# Side-chain changes in a minibinder against an Alteromonadaceae proteophosphoglycan

The target is a proteophosphoglycan from Alteromonadaceae.

Target sequence: MKLEQLQTQLAAQQDKLPPVEKWDPPYCGEIDLTIKHDGSWHYMGSPIGRQPLVRLFAGVLKKEQDDYFLVTPVEKVAIRVEDVPFIITNWKSQEGKLVFTSNTGDSFIVSEEHPVLLQKDRVSGDLLPYALVRRNLYGRLHQNLFYQLVDQGKPQQQQGETHLMLQSGNYQFSLGLL

Starting binder, the first reference: SYQEILEEHQENAKKYKNLFQLFELVGFLQRFDSVAYSEVKENGGSDADKQEVDSYLDQMLDAVIEQFKKLLAQQ

Co-folded model of the target and the binder:
């Protein structure tokens, strides 16, 4: 598959998501729904085991400042997110660009438009790599994927620190400190 | 029976008009999902019995998905 065809497919996938940014519904309260640190979704303290439901509800996630919601045209309900709503679980290389895929099926090309940034994990406190999945919603790189990408990286000195640097086309990013 | 439970679930899904009510259906599906296979296993159920439970659970899942799509289509 050519990169241009992949870019067209990814753009089409984004167009199928509900247009949550266009909706400004009233706040209707909180539901007992938590996106756990490991990316699993728990309603009333029990996991939602049906992945198609998780993927469906992920399409209506909206983040406002530090708060997360599910939205429809007529209501906005608060949920809890322990760190970030997505986990990046898969990667591939296409014509020198990295393509990441989340646990909820979002795929994107790692780029200036979908950057990878080091952020502090809200649970562990560790400085870990996070990718911008869509809008202002981030995904943390899963440990297995991080380990696989380490072999692709090169140490590089930046401002007195040694970073493991990766490249996606012309975009360079840090996977973490050495 | 599972048929009666499925029919009730599908009828309830048609009545629900908001996310709180939709997640009540999700909660019911979670609970049913966790119990139905244990009951088949405890009663020495066959592969055909497990397949029938799978079919009912899939239809319950579809009912939740369809009702959610209707909520998103409201203006």
């Amino acid at each position: 598959m050519k990169l241009e065809q992949l870019q067209t497919q990814l753009a089409a996938q984004q167009d199928k998501l509900p247009p949550v940014e266009k909706w400004d519904p009233p706040y209707c309260g909180e539901i007992d729904l938590t996106i756990k640190h490991d990316g699993s979704w728990h309603y009333m303290g029990s996991p939602i085991g049906r992945q198609p439901l998780v993927r469906l509800f992920a399409g209506v996630l909206k983040k406002e400042q530090d708060d997360y919601f599910l939205v429809t045209p007529v209501e906005k309900v608060a949920i809890r997110v322990e760190d970030v709503p997505f986990i990046i679980t898969n990667w591939k290389s296409q014509e020198g660009k990295l393509v990441f895929t989340s646990n909820t099926g979002d795929s994107f090309i790692v780029s200036e438009e979908h950057p990878v940034l080091l952020q502090k994990d809200r649970v562990s406190g560790d400085l870990l790599p996070y990718a911008l999945v869509r809008r202002n919603l981030y995904g943390r790189l899963h440990q297995n994927l991080f380990y696989q990408l380490v072999d692709q990286g090169k140490p590089q000195q930046q401002q007195g620190e040694t970073h493991l640097m990766l490249q996606s086309g012309n975009y360079q990013f840090s996977l973490g400190l050495l | 029976s599972y048929q009666e439970i499925l029919e009730e679930h599908q009828e309830n899904a048609k009545k629900y008009k908001n996310l709180f009510q939709l997640f009540e259906l999700v909660g019911f599906l979670q609970r049913f999902d966790s119990v139905a296979y244990s009951e088949v296993k405890e009663n020495g159920g066959s592969d055909a019995d497990k397949q029938e439970v799978d079919s009912y659970l899939d239809q319950m899942l579809d009912a939740v998905i369809e009702q959610f799509k209707k909520l998103l289509a409201q203006q």

Every structure and binding effect described here is computed rather than measured.

## 1. V26A

Problem: Val26, in binder helix 2, rests against target Ile48, Leu53 and Phe57. What is the likely effect of V26A?

Solution: A predicted loss in binding. Alanine only grazes target Leu53 and Phe57, and binder Phe23 loses its backbone hydrogen bond to target Tyr43. The smaller side chain probably underfills a hydrophobic patch. Valine stays.

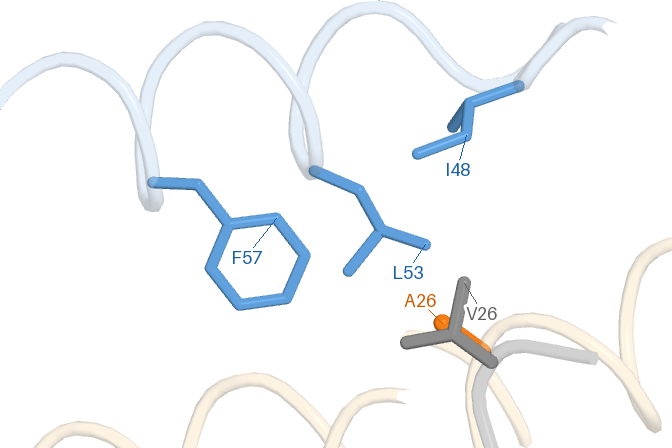
V26A beside target Ile48, Leu53 and Phe57, with the old side chain gray, the new one orange and target residues blue. These views use one predicted model apiece and draw its polar contacts as dashes; the discussion ignores those that don't recur across predictions.

## 2. F68Q

Problem: Phe68, in binder helix 3, covers target Leu56, Phe57 and Val60. Is F68Q a good or bad idea?

Solution: A bad idea, as predicted binding drops. Glutamine reaches only target Leu56, and its polar amide is presumably a poor substitute for a ring on this oily surface. Phenylalanine stays.

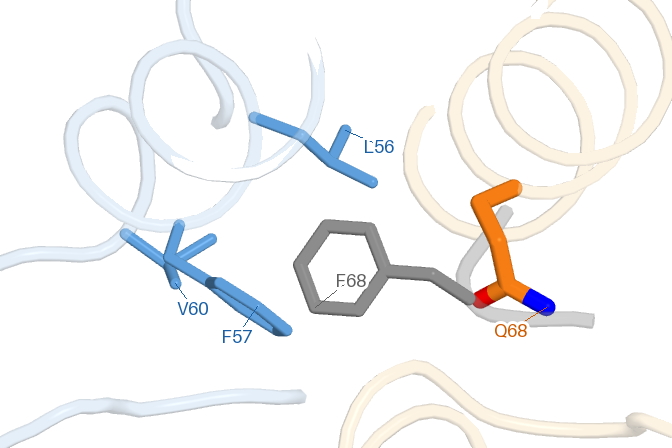
F68Q with target Leu56, Phe57 and Val60.

## 3. L19K

Problem: Leu19, in binder helix 2, nestles among target strand residues Leu70, Thr72, Glu75 and Val77, its backbone hydrogen-bonded to that glutamate. Does L19K at least match the reference?

Solution: No, it is predicted to fall far short and is dropped. The mutant cannot be placed reliably on the target, so its contacts are unknown. The cost of burying a charge is a plausible cause.

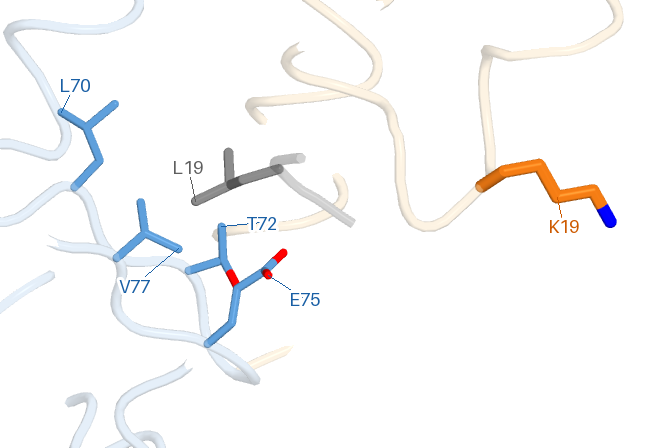
L19K laid onto the reference pose, with target Leu70, Thr72, Glu75 and Val77.

## 4. L19K+F23W

Problem: A turn along from Leu19 and its strand contacts, binder Phe23 touches target Ile31, Leu33, Tyr43, Phe57 and Leu70. What is the call on L19K+F23W: keep, cut or indifferent?

Solution: Cut, because computed binding worsens. Binder Lys19 finds no lasting partner, while Trp23 retains the old ring's neighbors except target Leu33. The loss is milder than with L19K alone, so tryptophan may partly compensate, but its effect alongside the original leucine is untested.

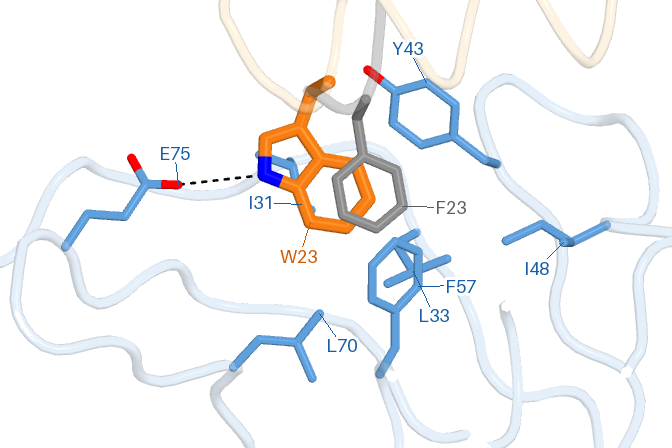
F23W among target Ile31, Leu33, Tyr43, Phe57 and Leu70.

## 5. L19P+L61R

Problem: Binder Leu19 sits on the target's strands, and Leu61, in helix 3, meets target Arg50, Pro52 and Leu53. Does L19P+L61R hold on as well as the reference?

Solution: No, its predicted hold is far weaker, and the reference stands. Proline touches only target Thr72, and the backbone bond to target Glu75 disappears. The new arginine brings positive charge close to target Arg50. Lost packing and repulsion could both contribute.

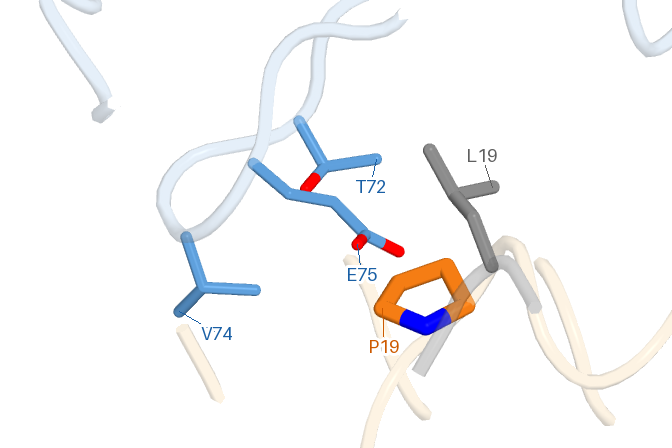
L19P with target Thr72, Val74 and Glu75, the reference laid onto the mutant's pose.

## 6. K50Y+L61A

Problem: In binder helix 3, Lys50 has no stable target contact, while Leu61 lies against target Arg50, Pro52 and Leu53. What is K50Y+L61A likely to do?

Solution: A gain in binding is predicted, and this mutant becomes the reference. The tyrosine makes no lasting contact, and the alanine still meets target Arg50 and Leu53. That arginine gains a salt bridge from binder Asp54 and packing from binder Leu57. A smaller side chain may let the helix settle around it, though neither change is tested alone.

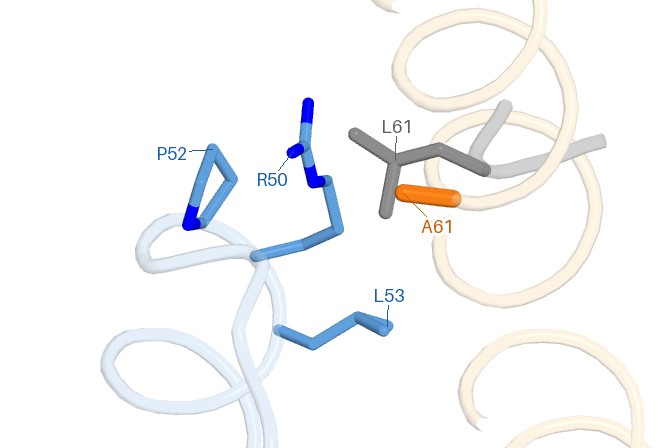
L61A with target Arg50, Pro52 and Leu53.

## 7. E24F+V64F

Problem: Binder Glu24, in helix 2, brushes target Tyr43, and binder Val64, in helix 3, leans on target Leu53. Is E24F+V64F a good or bad idea?

Solution: A bad one: predicted binding falls sharply, and both changes are discarded. Binder Phe24 remains peripheral, while Phe64 reaches target Leu53, Leu56 and Phe57. These added contacts do not explain the loss, although crowding is possible.

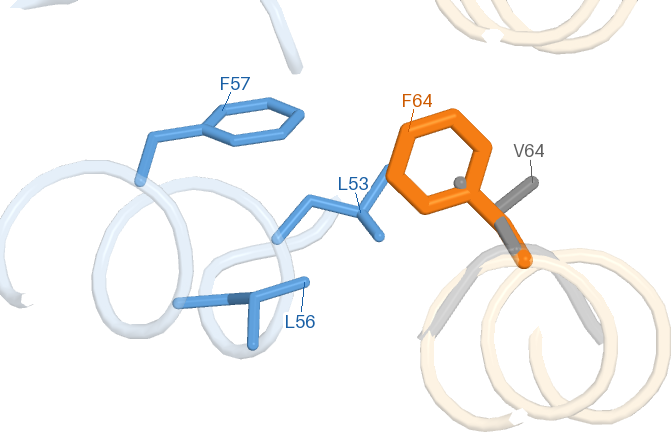
V64F with target Leu53, Leu56 and Phe57.

## 8. K69Y

Problem: Lys69, in binder helix 3, lies along target Leu56. If the bar is binding as good as the reference's, does K69Y clear it?

Solution: Yes, it is predicted to match it. Tyrosine touches the same leucine, suggesting that a ring and lysine's carbon chain serve equally well. With no gain, lysine stays.

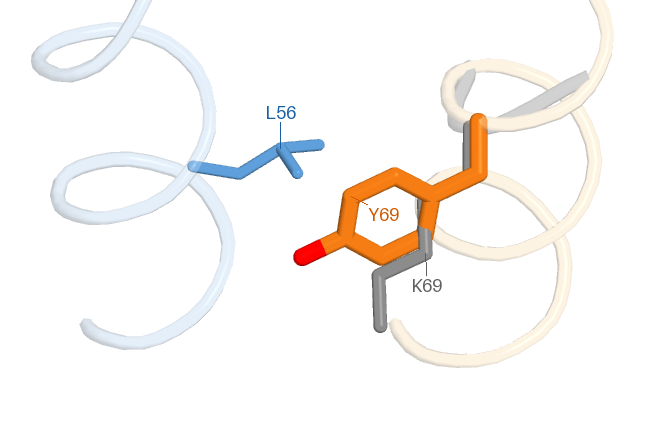
K69Y beside target Leu56.

## 9. D54W+Q74A

Problem: In binder helix 3, Asp54 forms a salt bridge with target Arg50, and Gln74 skims target Pro73 and Val74. Is D54W+Q74A a keep, a cut or indifferent?

Solution: Indifferent, since modelled binding is flat, and the reference stands. Tryptophan hardly reaches target Arg50, alanine has no regular partner, and binder Asp33 also loses its bridge to the arginine. These charge pairs seem dispensable, perhaps because binder Asp58 still supplies one.

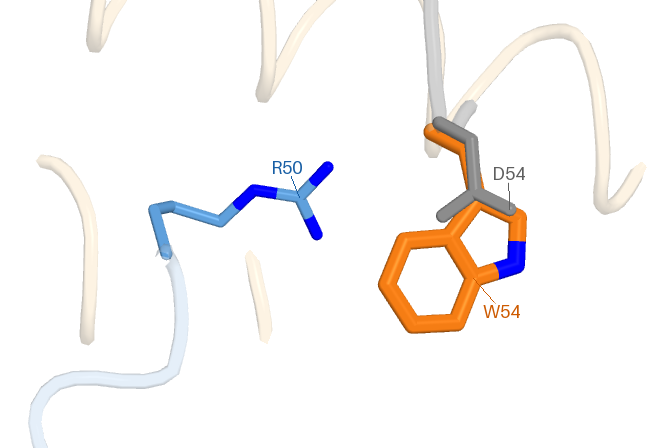
D54W beside target Arg50.

## 10. L25F+Q30E

Problem: In binder helix 2, Leu25 makes no consistent target contact, while Gln30 hydrogen-bonds to the backbone of target Tyr43, Ser46 and Pro47. Does L25F+Q30E hold the target as well as before?

Solution: No, it is predicted to hold less well and is set aside. The phenylalanine stays off the interface. Glutamate lies against the same target residues and Ile48, but without the hydrogen bonds. Its inability to donate to backbone carbonyls may be responsible, though this pair does not isolate it.

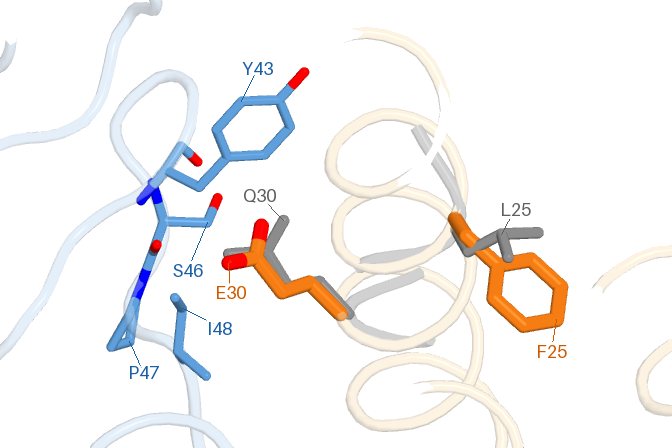
L25F+Q30E with target Tyr43, Ser46, Pro47 and Ile48.

## 11. Q30Y

Problem: Besides bonding to the target's backbone, binder Gln30 rests on target Tyr43 and Ser46. What is the likely effect of Q30Y?

Solution: A computed loss in binding, so glutamine stays. Tyrosine touches and hydrogen-bonds to target Ser46 but gives up the backbone network. Both replacements at this position lose that network, which suggests that the amide matters.

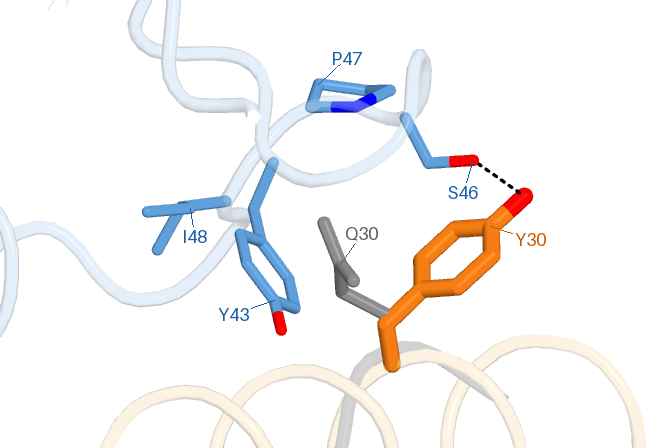
Q30Y with target Tyr43, Ser46, Pro47 and Ile48.

## 12. F20W

Problem: Phe20, in binder helix 2, lies across target Val77 and the target loop from Cys28 to Ile31. Is F20W good or bad for binding?

Solution: Neither, really. Predicted binding holds steady, and phenylalanine stays. Tryptophan follows the loop and hydrogen-bonds to the backbone of target Cys28, but leaves target Val77. The gain and loss may cancel.

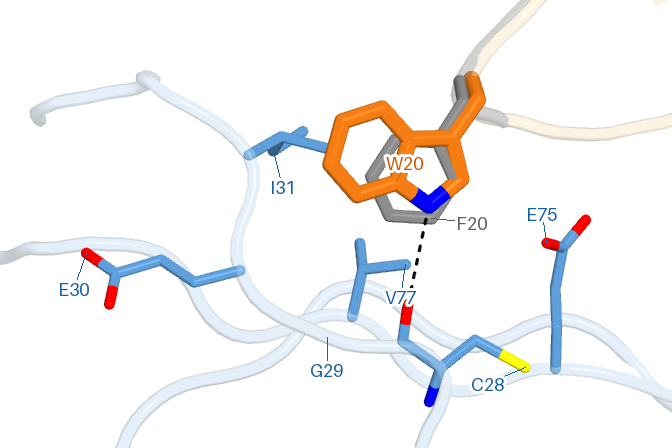
F20W with target Cys28, Gly29, Glu30, Ile31 and Val77.

## 13. L19E

Problem: Binder Leu19 still contacts target Leu70, Thr72, Glu75 and Val77. Is L19E at least as good as the reference?

Solution: No, its computed binding falls far below, so leucine stays. Glutamate finds no stable contact, the binder shifts, and its Phe20 loses much of the target loop. Repulsion from target Glu75 may contribute, but mutants with lysine or proline here also suffer, pointing to lost hydrophobic packing as the shared cause.

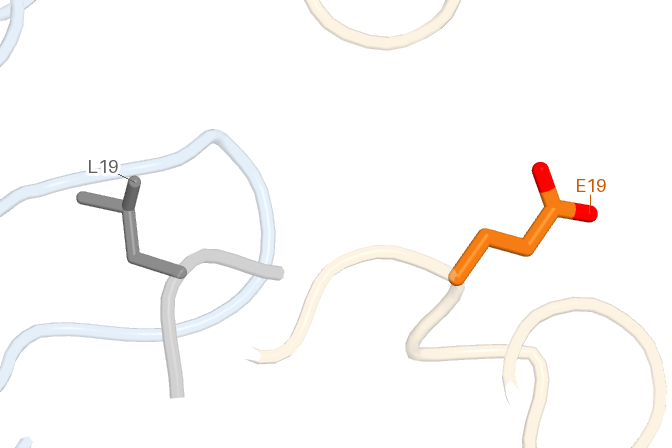
L19E, with the reference laid onto the mutant's pose.

## 14. N18H

Problem: Asn18, in a binder loop, lightly touches target Glu75. Keep, cut or indifferent for N18H?

Solution: Indifferent, with predicted binding level and the reference unchanged. Histidine sits more fully against target Glu75, while binder Leu19 loses touch with target Leu70, possibly an even trade.

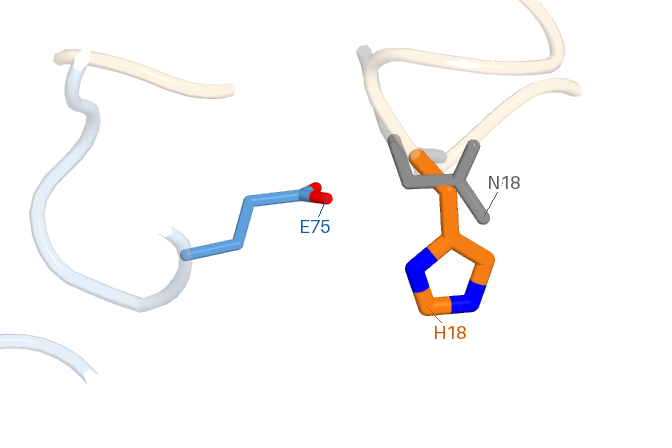
N18H beside target Glu75.

## 15. F23Y+F68N

Problem: Binder Phe23 sits among target Ile31, Leu33, Tyr43, Phe57 and Leu70, and binder Phe68 covers target Leu56, Phe57 and Val60. Does F23Y+F68N preserve the reference's grip?

Solution: No, the predicted grip is much weaker, and both phenylalanines stay. No reliable bound arrangement emerges. Each change puts a polar group at a hydrophobic site, a likely penalty, but their shares cannot be separated.

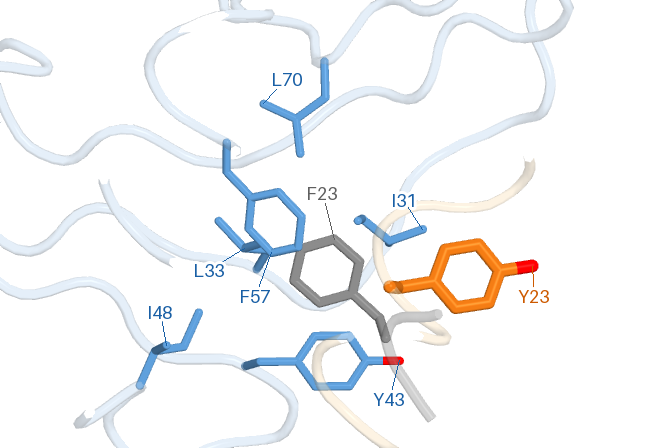
F23Y among target Ile31, Leu33, Tyr43, Phe57 and Leu70.

## 16. L29I

Problem: Leu29, in binder helix 2, just reaches target Arg50 and Leu53. What effect is expected from L29I?

Solution: A predicted gain in binding, making this the new reference. Isoleucine touches the same residues just as lightly, while target Phe57 trades contact with binder Val26 for binder Leu19. Branching nearer the backbone may adjust how the helix sits, but the contacts give no clear explanation.

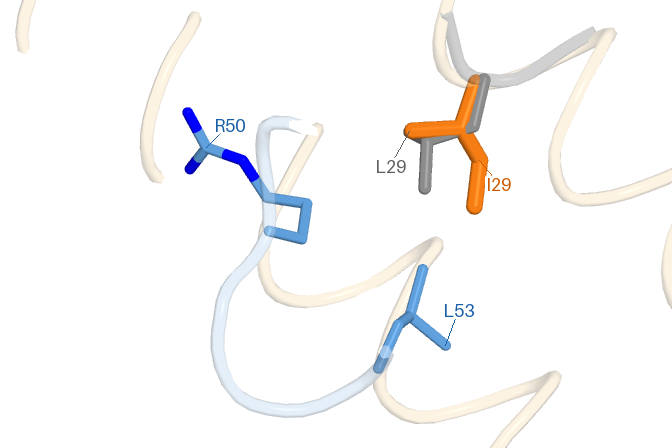
L29I with target Arg50 and Leu53.

## What the target wants

The best design carries L29I+K50Y+L61A and is predicted to bind far better than the start.

Final sequence: SYQEILEEHQENAKKYKNLFQLFELVGFIQRFDSVAYSEVKENGGSDADYQEVDSYLDQMADAVIEQFKKLLAQQ

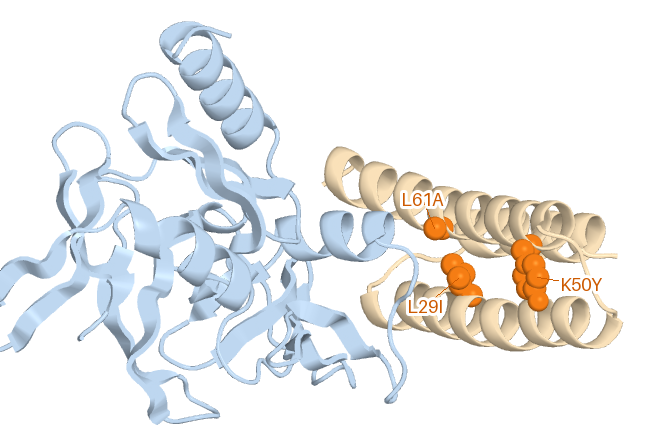
The final complex, with the target pale blue, the binder pale orange and side chains that differ from the start as orange spheres.

The predictions favor a hydrophobic face built from binder helices 2 and 3: leucine at 19 against the target's strands, aromatic rings at 20 and 23, valine rather than alanine at 26, and phenylalanine at 68. Beside it, they favor binder Gln30, whose amide bonds to the target's backbone, and acidic side chains such as binder Asp58 near target Arg50. Isoleucine at binder position 29 helps, as does alanine at 61 paired with tyrosine at 50.

Binder positions 18, 54, 69 and 74 tolerate the replacements tried. The predictions disfavor charge at 19, a polar side chain at 68 and loss of the amide at 30. On the evidence of paired changes only, they also caution against proline at 19, tyrosine at 23, arginine at 61 and phenylalanine at 24 or 64.